# Side-chain edits to a minibinder against a Pikeienuella NUDIX hydrolase

The binder covered the largely hydrophobic face of the N-terminal helix of a Pikeienuella NUDIX hydrolase, together with neighboring strands and loops bearing exposed arginines. Its 74 residues formed an N-terminal loop and two helices. All structures were modelled, and the effects on binding are estimates that no experiment has tested.

Target sequence: MFRRVRLIFARAIAALGPVATRQAGALCWRHGAAGVEILLITTRRSGRWTPPKGGLMKGRTNAECAAIEAWEEAGVRGEVASAALGAYATLKSRKNGGWIKLSVEVYPLRVTEMEPRFPEHGERTLRWFPRAAAAHAVREGALRRMILGFTP

Starting binder: SLDDLRDANGKKIDSFEDYVAYVKEVIKEFLDKYGETLGLNLGNPDDMTVEQLWEAAKEIIKAIDEYEAAAAAQ

In silico complex, binder last:
Amino acid sequence: MFRRVRLIFARAIAALGPVATRQAGALCWRHGAAGVEILLITTRRSGRWTPPKGGLMKGRTNAECAAIEAWEEAGVRGEVASAALGAYATLKSRKNGGWIKLSVEVYPLRVTEMEPRFPEHGERTLRWFPRAAAAHAVREGALRRMILGFTP
Amino acid sequence: SLDDLRDANGKKIDSFEDYVAYVKEVIKEFLDKYGETLGLNLGNPDDMTVEQLWEAAKEIIKAIDEYEAAAAAQ
């Protein structure tokens, strides 16, 4: 009777419990005509707006990892802050079904250069948003709050 | 990997917040149907934090296990 419901709750326990994986992401920003603008990219499958982000790298700070992901996924370079704004939770699909909770530490990155050719060129849509519109475009509540509260 | 999780209405779940809302709905429906039978009094899921939802899911699994163990002993 409860086999399907038990699976649903077991997956919820895995997804809502302690963080399983940590990542670093870059809040890519610039001064635009109407104030601060944020660069977002789309996820490959669902097309959701996200900062560039990825796994941590041996021998690098988390801020350096964020800057590398900004380059690889969005073709931007700049000045990454050494201190995170905070972290937000998101879900990662598991190969065997279900979800795991991952935490993304967010580092501001002032974009000084955009390259037309970069590792993941053509795989994602890139867009500059006014800060408030960027906050509206992302799905994660903690990320939205970080964007709204961000003052360079 | 599988990114295409959907709620009971077929709506795509593509954020952590959407997933939390889905879990709240599943718990509400489960408690409406089985809460009295399983002796569960967990409060309103709409008022729960993520941690409280995590604890509620664990309590529900425990109640199901106890119920099925008792039924198997008949």

Each trial was compared with the baseline, the best design up to that point. Residues belong to the binder unless identified as the target's.

## Trial 1: D14E+S15T+W54R

In the loop, D14 contacted target R48 and R139, and S15 lay against target R139. W54, in helix 2, covered target I13, L16, G17 and P18. The edits were predicted to be beneficial and formed the new baseline. The binder repositioned, and R54 preserved the tryptophan's hydrogen bond to the target I13 backbone. E14 and T15 made little contact, so the contacts did not explain the gain.

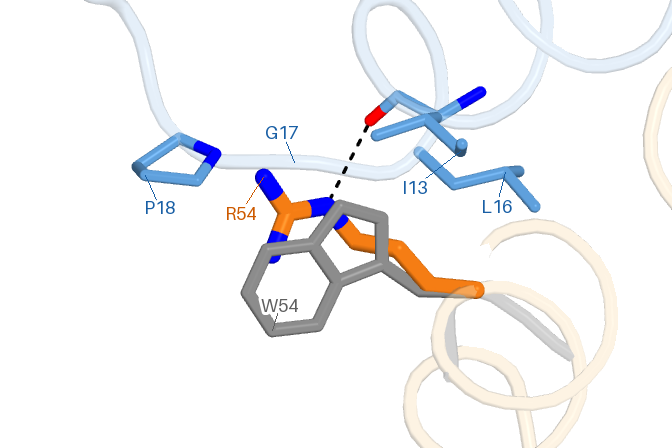
W54R beside target I13, L16, G17 and P18, with the old side chain gray, the new one orange and target residues blue. Dashes in these pictures mark polar contacts in a single prediction; the text counts only contacts that most of the models share.

## Trial 2: I60R

I60, in helix 2, rested against target F9. Its replacement was computed to be unfavorable and was dropped. R60 still reached that ring, but the binder shifted and I27 lost it. A charged group probably suited this hydrophobic patch poorly.

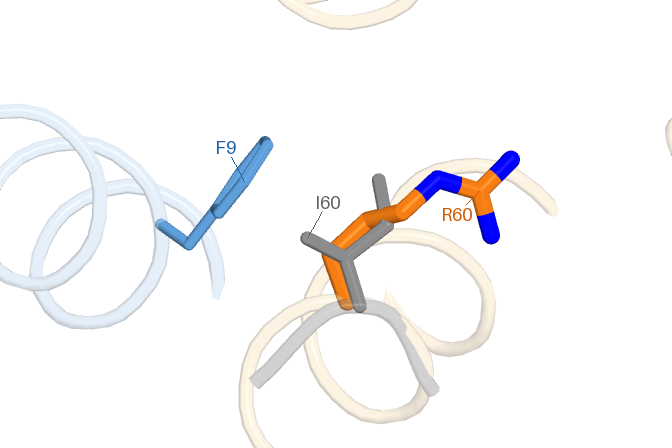
I60R beside target F9, with the old binder overlaid on the new pose.

## Trial 3: D4S+Y19R

Loop residue D4 grazed target R139, while Y19, in helix 1, lay against target A12, A15 and L16. The pair gave a large predicted loss and was discarded. No reliable binding arrangement emerged. Placing a charge against nonpolar residues was a plausible cause, although D4S was not tested separately.

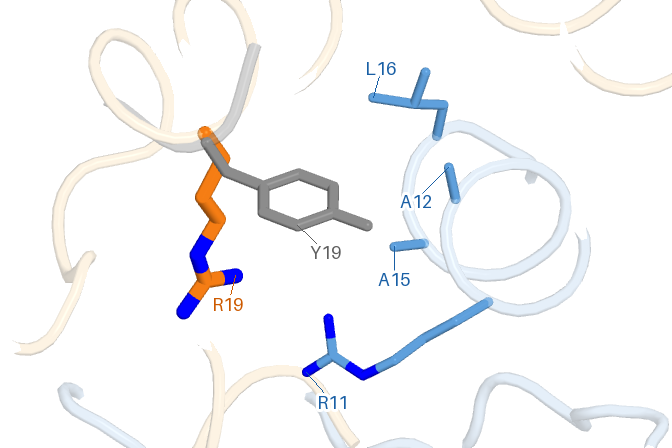
Y19R overlaid on the earlier pose, near target R11, A12, A15 and L16.

## Trial 4: Y19L

The same tyrosine, facing target A12, A15 and L16, became leucine. The modelled interaction got stronger, and the edit was kept. L19 contacted target A12, L91 and W99, and the binder moved so that L5 and I13 also met target W99. The smaller nonpolar side chain apparently let the binder settle against the strands.

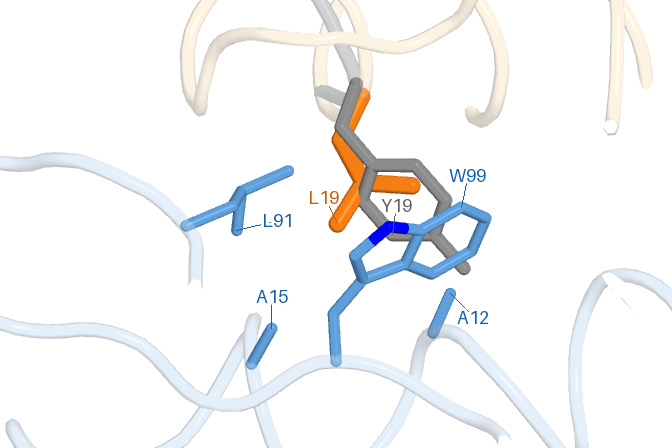
Y19L among target A12, A15, L91 and W99, with the old binder overlaid on the new pose.

## Trial 5: D3E+I64V

Loop residue D3 had no persistent partner, and I64, in helix 2, touched target F2 and V5. The pair was predicted to be neutral, leaving the baseline unchanged. E3 only brushed target R11. V64 kept target F2 but lost V5, suggesting that the latter contact mattered little.

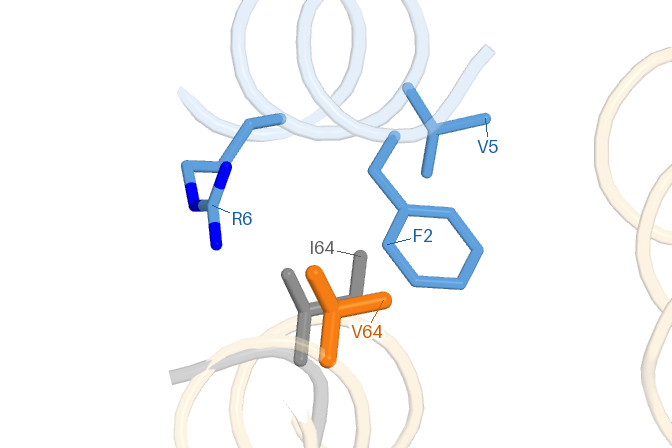
I64V near target F2, V5 and R6.

## Trial 6: K11R+A57R+D65R

Loop residue K11 sat near the like-charged target R139. In helix 2, A57 touched target F9 and I13, and D65 formed a salt bridge with target R6. The variant was expected to be a weaker binder and was set aside. R11 remained near target R139, R65 forfeited the salt bridge, and R54 lost its hydrogen bond. Added positive charge or crowding by R57 could have been responsible.

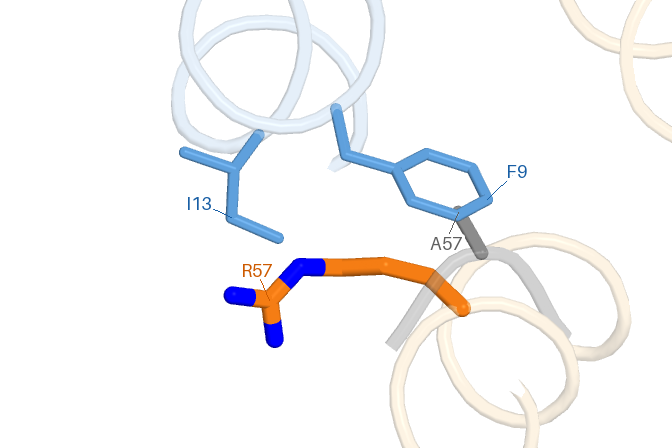
A57R beside target F9 and I13.

## Trial 7: L5N

L5, in the loop, made hydrophobic contact with target I8 and W99. Asparagine gave a predicted gain and entered the baseline. N5 stayed against target W99 and hydrogen-bonded to target S93 and the G98 backbone. I13 gained a backbone hydrogen bond to target W99, and E14 bonded to target S46. The amide probably anchored the loop through polar groups that leucine could not satisfy.

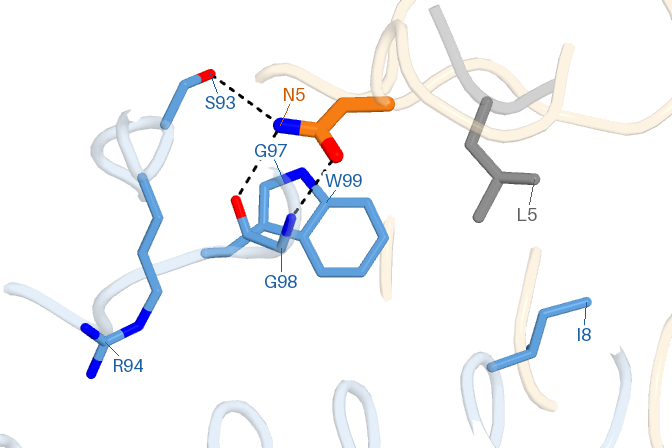
L5N among target I8, S93, R94, G97, G98 and W99.

## Trial 8: Y22F

Y22, in helix 1, contacted target I8 and W99. Removing its hydroxyl was computed to be neutral, and tyrosine stayed. F22 touched the same residues, suggesting that the ring supplied the useful contact.

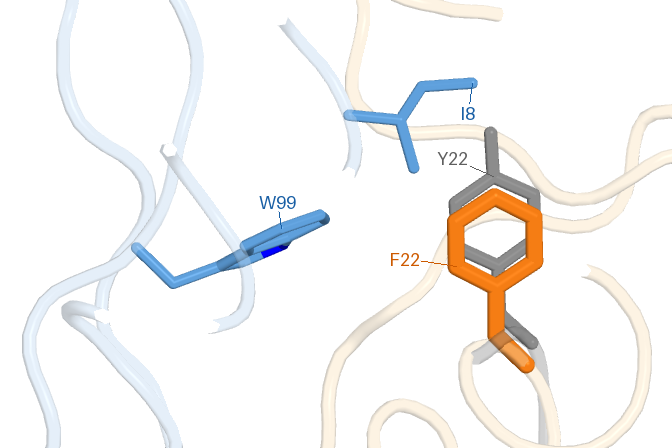
Y22F beside target I8 and W99.

## Trial 9: L19F+R54H

L19 touched target A15, L16, L91 and W99, while R54 lay along target I13, L16 and G17. The pair was predicted to be strongly deleterious and was dropped. Both replacements retained those contacts, but the loop lost its hydrogen bonds to the backbone of target G98 and W99. The larger F19 may have displaced the loop, though H54 could also have contributed.

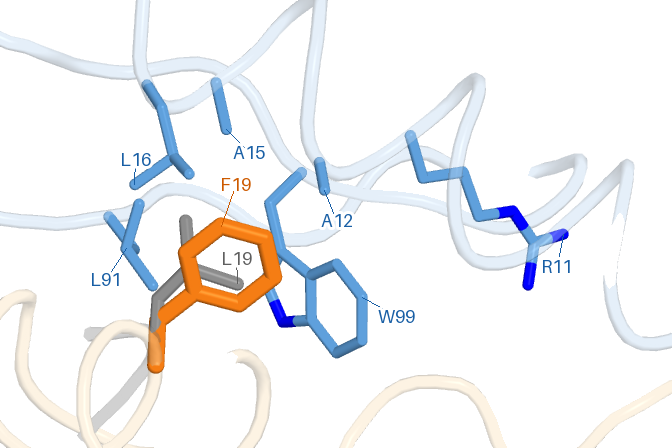
L19F among target R11, A12, A15, L16, L91 and W99.

## Trial 10: R54Y

R54 hydrogen-bonded to the target I13 backbone and reached target L16 and G17. Tyrosine left the modelled interaction about as strong, and arginine was retained. Y54 lacked the hydrogen bond but extended to target P18, so broader coverage may have compensated.

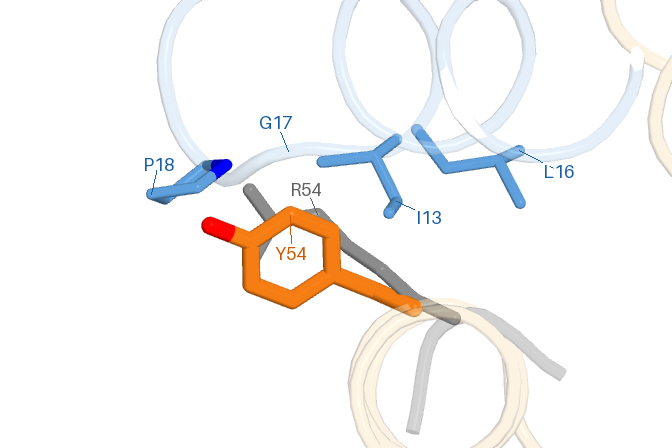
R54Y along target I13, L16, G17 and P18.

## Trial 11: E14Q+V23F

E14 engaged target S46 and R48 and formed a salt bridge with target R139. V23, in helix 1, touched target L16. The variant was expected to be a much weaker binder and was not kept. Q14 made only a hydrogen bond to target R139. F23 reached target A12 and W99, while I13 lost its backbone bond to that tryptophan. Lost charge and added bulk were both plausible causes.

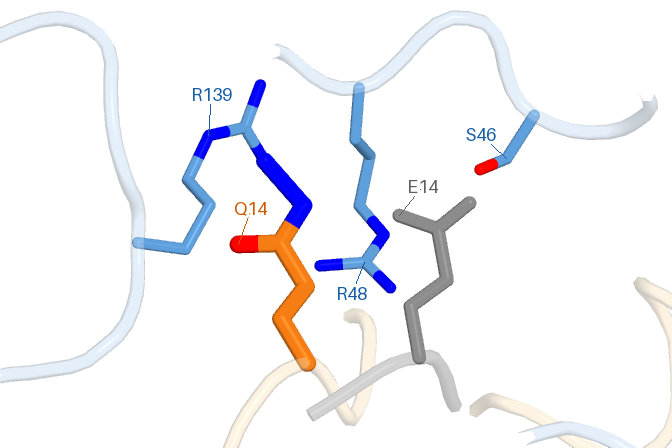
E14Q near target S46, R48 and R139.

## Trial 12: E17K+L19Y

E17, in helix 1, hydrogen-bonded to the target G141 backbone, and L19 bridged the target's helix and strands. The edits produced a predicted loss, and the baseline stood. K17 found no lasting partner, Y19 missed target L91 and W99, and N5 lost its hydrogen bonds as the binder moved. Restoring tyrosine probably undid the earlier fit, with charge reversal a possible further cost.

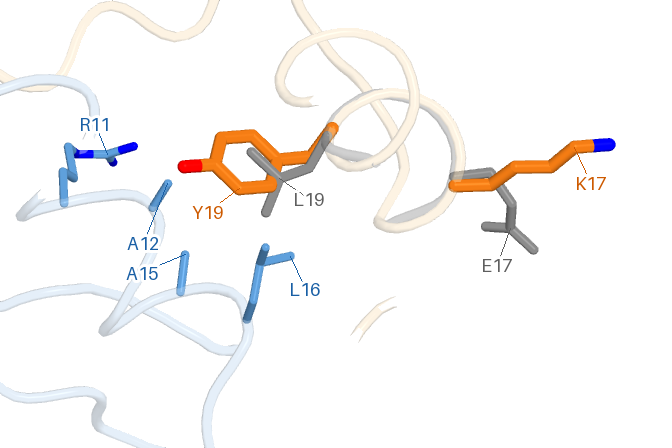
L19Y and E17K near target R11, A12, A15 and L16, with the old binder overlaid on the new pose.

## Trial 13: I13V+A57S

I13 lay against target W99 and bonded to it through the backbone, while A57 touched target F9 and I13. The pair was computed to be favorable and was carried forward. V13 and S57 kept the same partners, leaving both the cause and each edit's share unresolved.

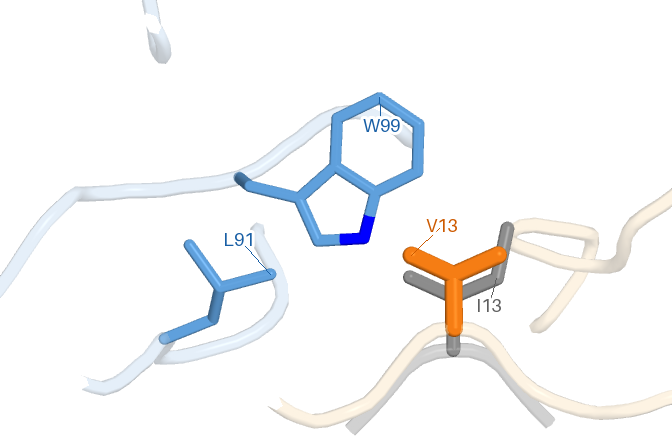
I13V beside target L91 and W99.

## Trial 14: V13Y

V13 held target W99 through side-chain contact and a backbone hydrogen bond. With tyrosine, the modelled interaction got much weaker, so valine stayed. Y13 had no stable target contact, and N5 parted from target G97 and G98 as the binder shifted. The ring was probably too large for a site that accepted valine and isoleucine.

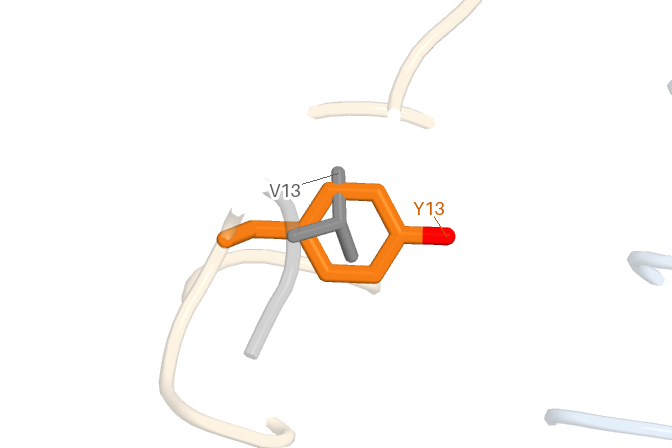
V13Y, with the old binder overlaid on the new pose and no target residue near enough to draw.

## Trial 15: F30M

F30, in helix 1, covered target F2, V5 and F9. Methionine was predicted to be neutral and was not adopted. M30 reached the same residues, suggesting that hydrophobic bulk sufficed without aromaticity.

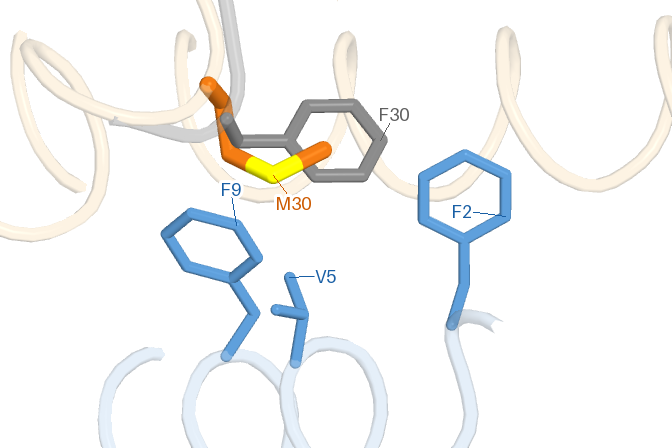
F30M against target F2, V5 and F9.

## Trial 16: F16Y+E17Q+D18F

At the start of helix 1, F16 touched target L16, A89 and K101, E17 bonded to target G141, and D18 paired with target R139. The edits were computed to be highly unfavorable and were discarded. Y16 hydrogen-bonded to the target L16 backbone but left target A89 and K101, and the binder moved. Q17 and F18 had no steady partners. Removing both carboxylates beside a basic surface likely contributed.

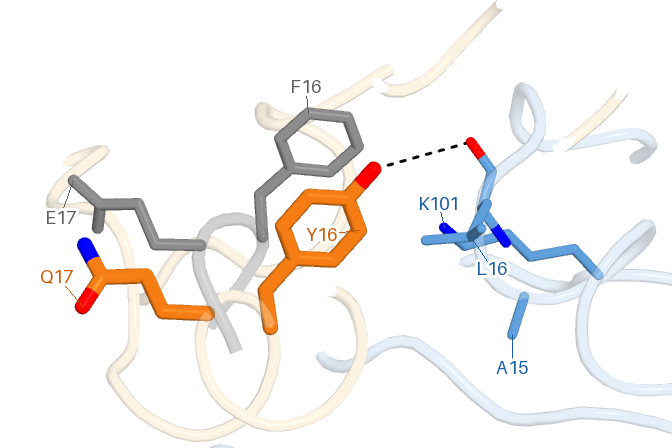
F16Y and E17Q near target A15, L16 and K101, with the old binder overlaid on the new pose.

## Trial 17: L19F+F30M

L19 contacted target A15, L16, L91 and W99, and F30 covered target F2, V5 and F9. A large predicted loss followed, and neither edit was kept. M30 held its contacts, but F19 missed target L91 and W99, and N5 left target G97 and G98. Because F30M alone had been neutral, the bulk of F19 was the likely cause.

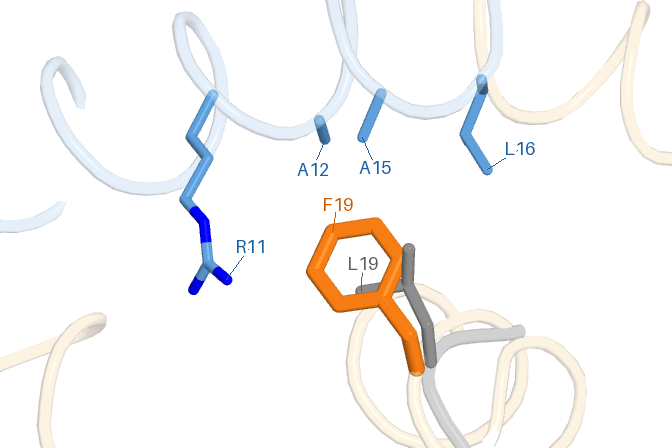
L19F near target R11, A12, A15 and L16, with the old binder overlaid on the new pose.

## Trial 18: L2N+E14D+R54I

Loop residue L2 had no regular partner, E14 engaged target S46, R48 and R139, and R54 spanned target I13, L16 and G17. The combination was predicted to be deleterious and was dropped. N2 remained unengaged and D14 preserved the glutamate's contacts. I54 touched only target L16, making its shorter reach a plausible explanation.

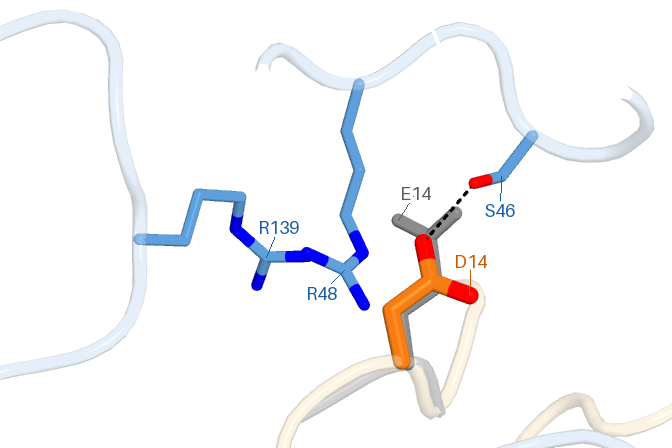
E14D near target S46, R48 and R139.

## Trial 19: L2F+R54L

L2 was again free of lasting contacts, and R54 bonded to the target I13 backbone while reaching target G17. The variant was expected to be a weaker binder, so the baseline remained. F2 made no lasting contact either. L54 touched target I13 and L16 but lost the hydrogen bond and target G17, again hinting that reach mattered.

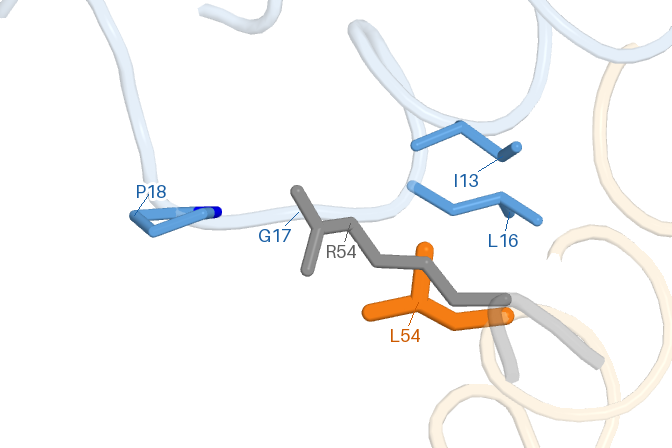
R54L near target I13, L16, G17 and P18.

## Final design and target preferences

The best design came from trial 13 and carried L5N+I13V+D14E+S15T+Y19L+W54R+A57S. It was expected to be a much stronger binder than the starting design, and its interface was modelled with confidence.

Final binder: SLDDNRDANGKKVETFEDLVAYVKEVIKEFLDKYGETLGLNLGNPDDMTVEQLREASKEIIKAIDEYEAAAAAQ

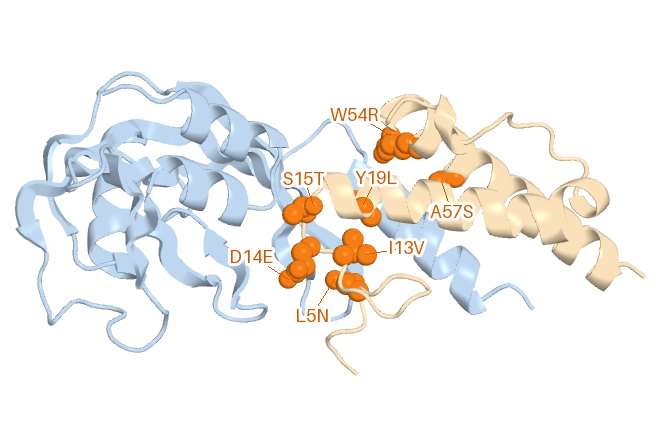
The final complex, with the target pale blue, the binder pale orange and side chains that differ from the start as orange spheres.

The predictions favored hydrophobic coverage of the target's N-terminal helix, supplied by V23, V26, I27, F30, I60, I61 and I64. Position 22 accepted tyrosine or phenylalanine, and position 30 phenylalanine or methionine. Position 54 appeared to need a long or large side chain, such as arginine or tyrosine, that reached target G17.

Around target W99, they favored compact residues: leucine at 19, a small branched side chain at 13, and asparagine at 5 to bond with target S93 and G98. Acidic residues were retained at 14 and 18 opposite target R139, at 17 beside target G141, and at 65 and 68 opposite target R6, although the trials never isolated their contributions.

The predictions argued against aromatic rings at 13 and 19 and arginine at 60. On the evidence of combined edits only, they also disfavored arginine at 19, shorter aliphatic residues at 54 and removal of the interface carboxylates.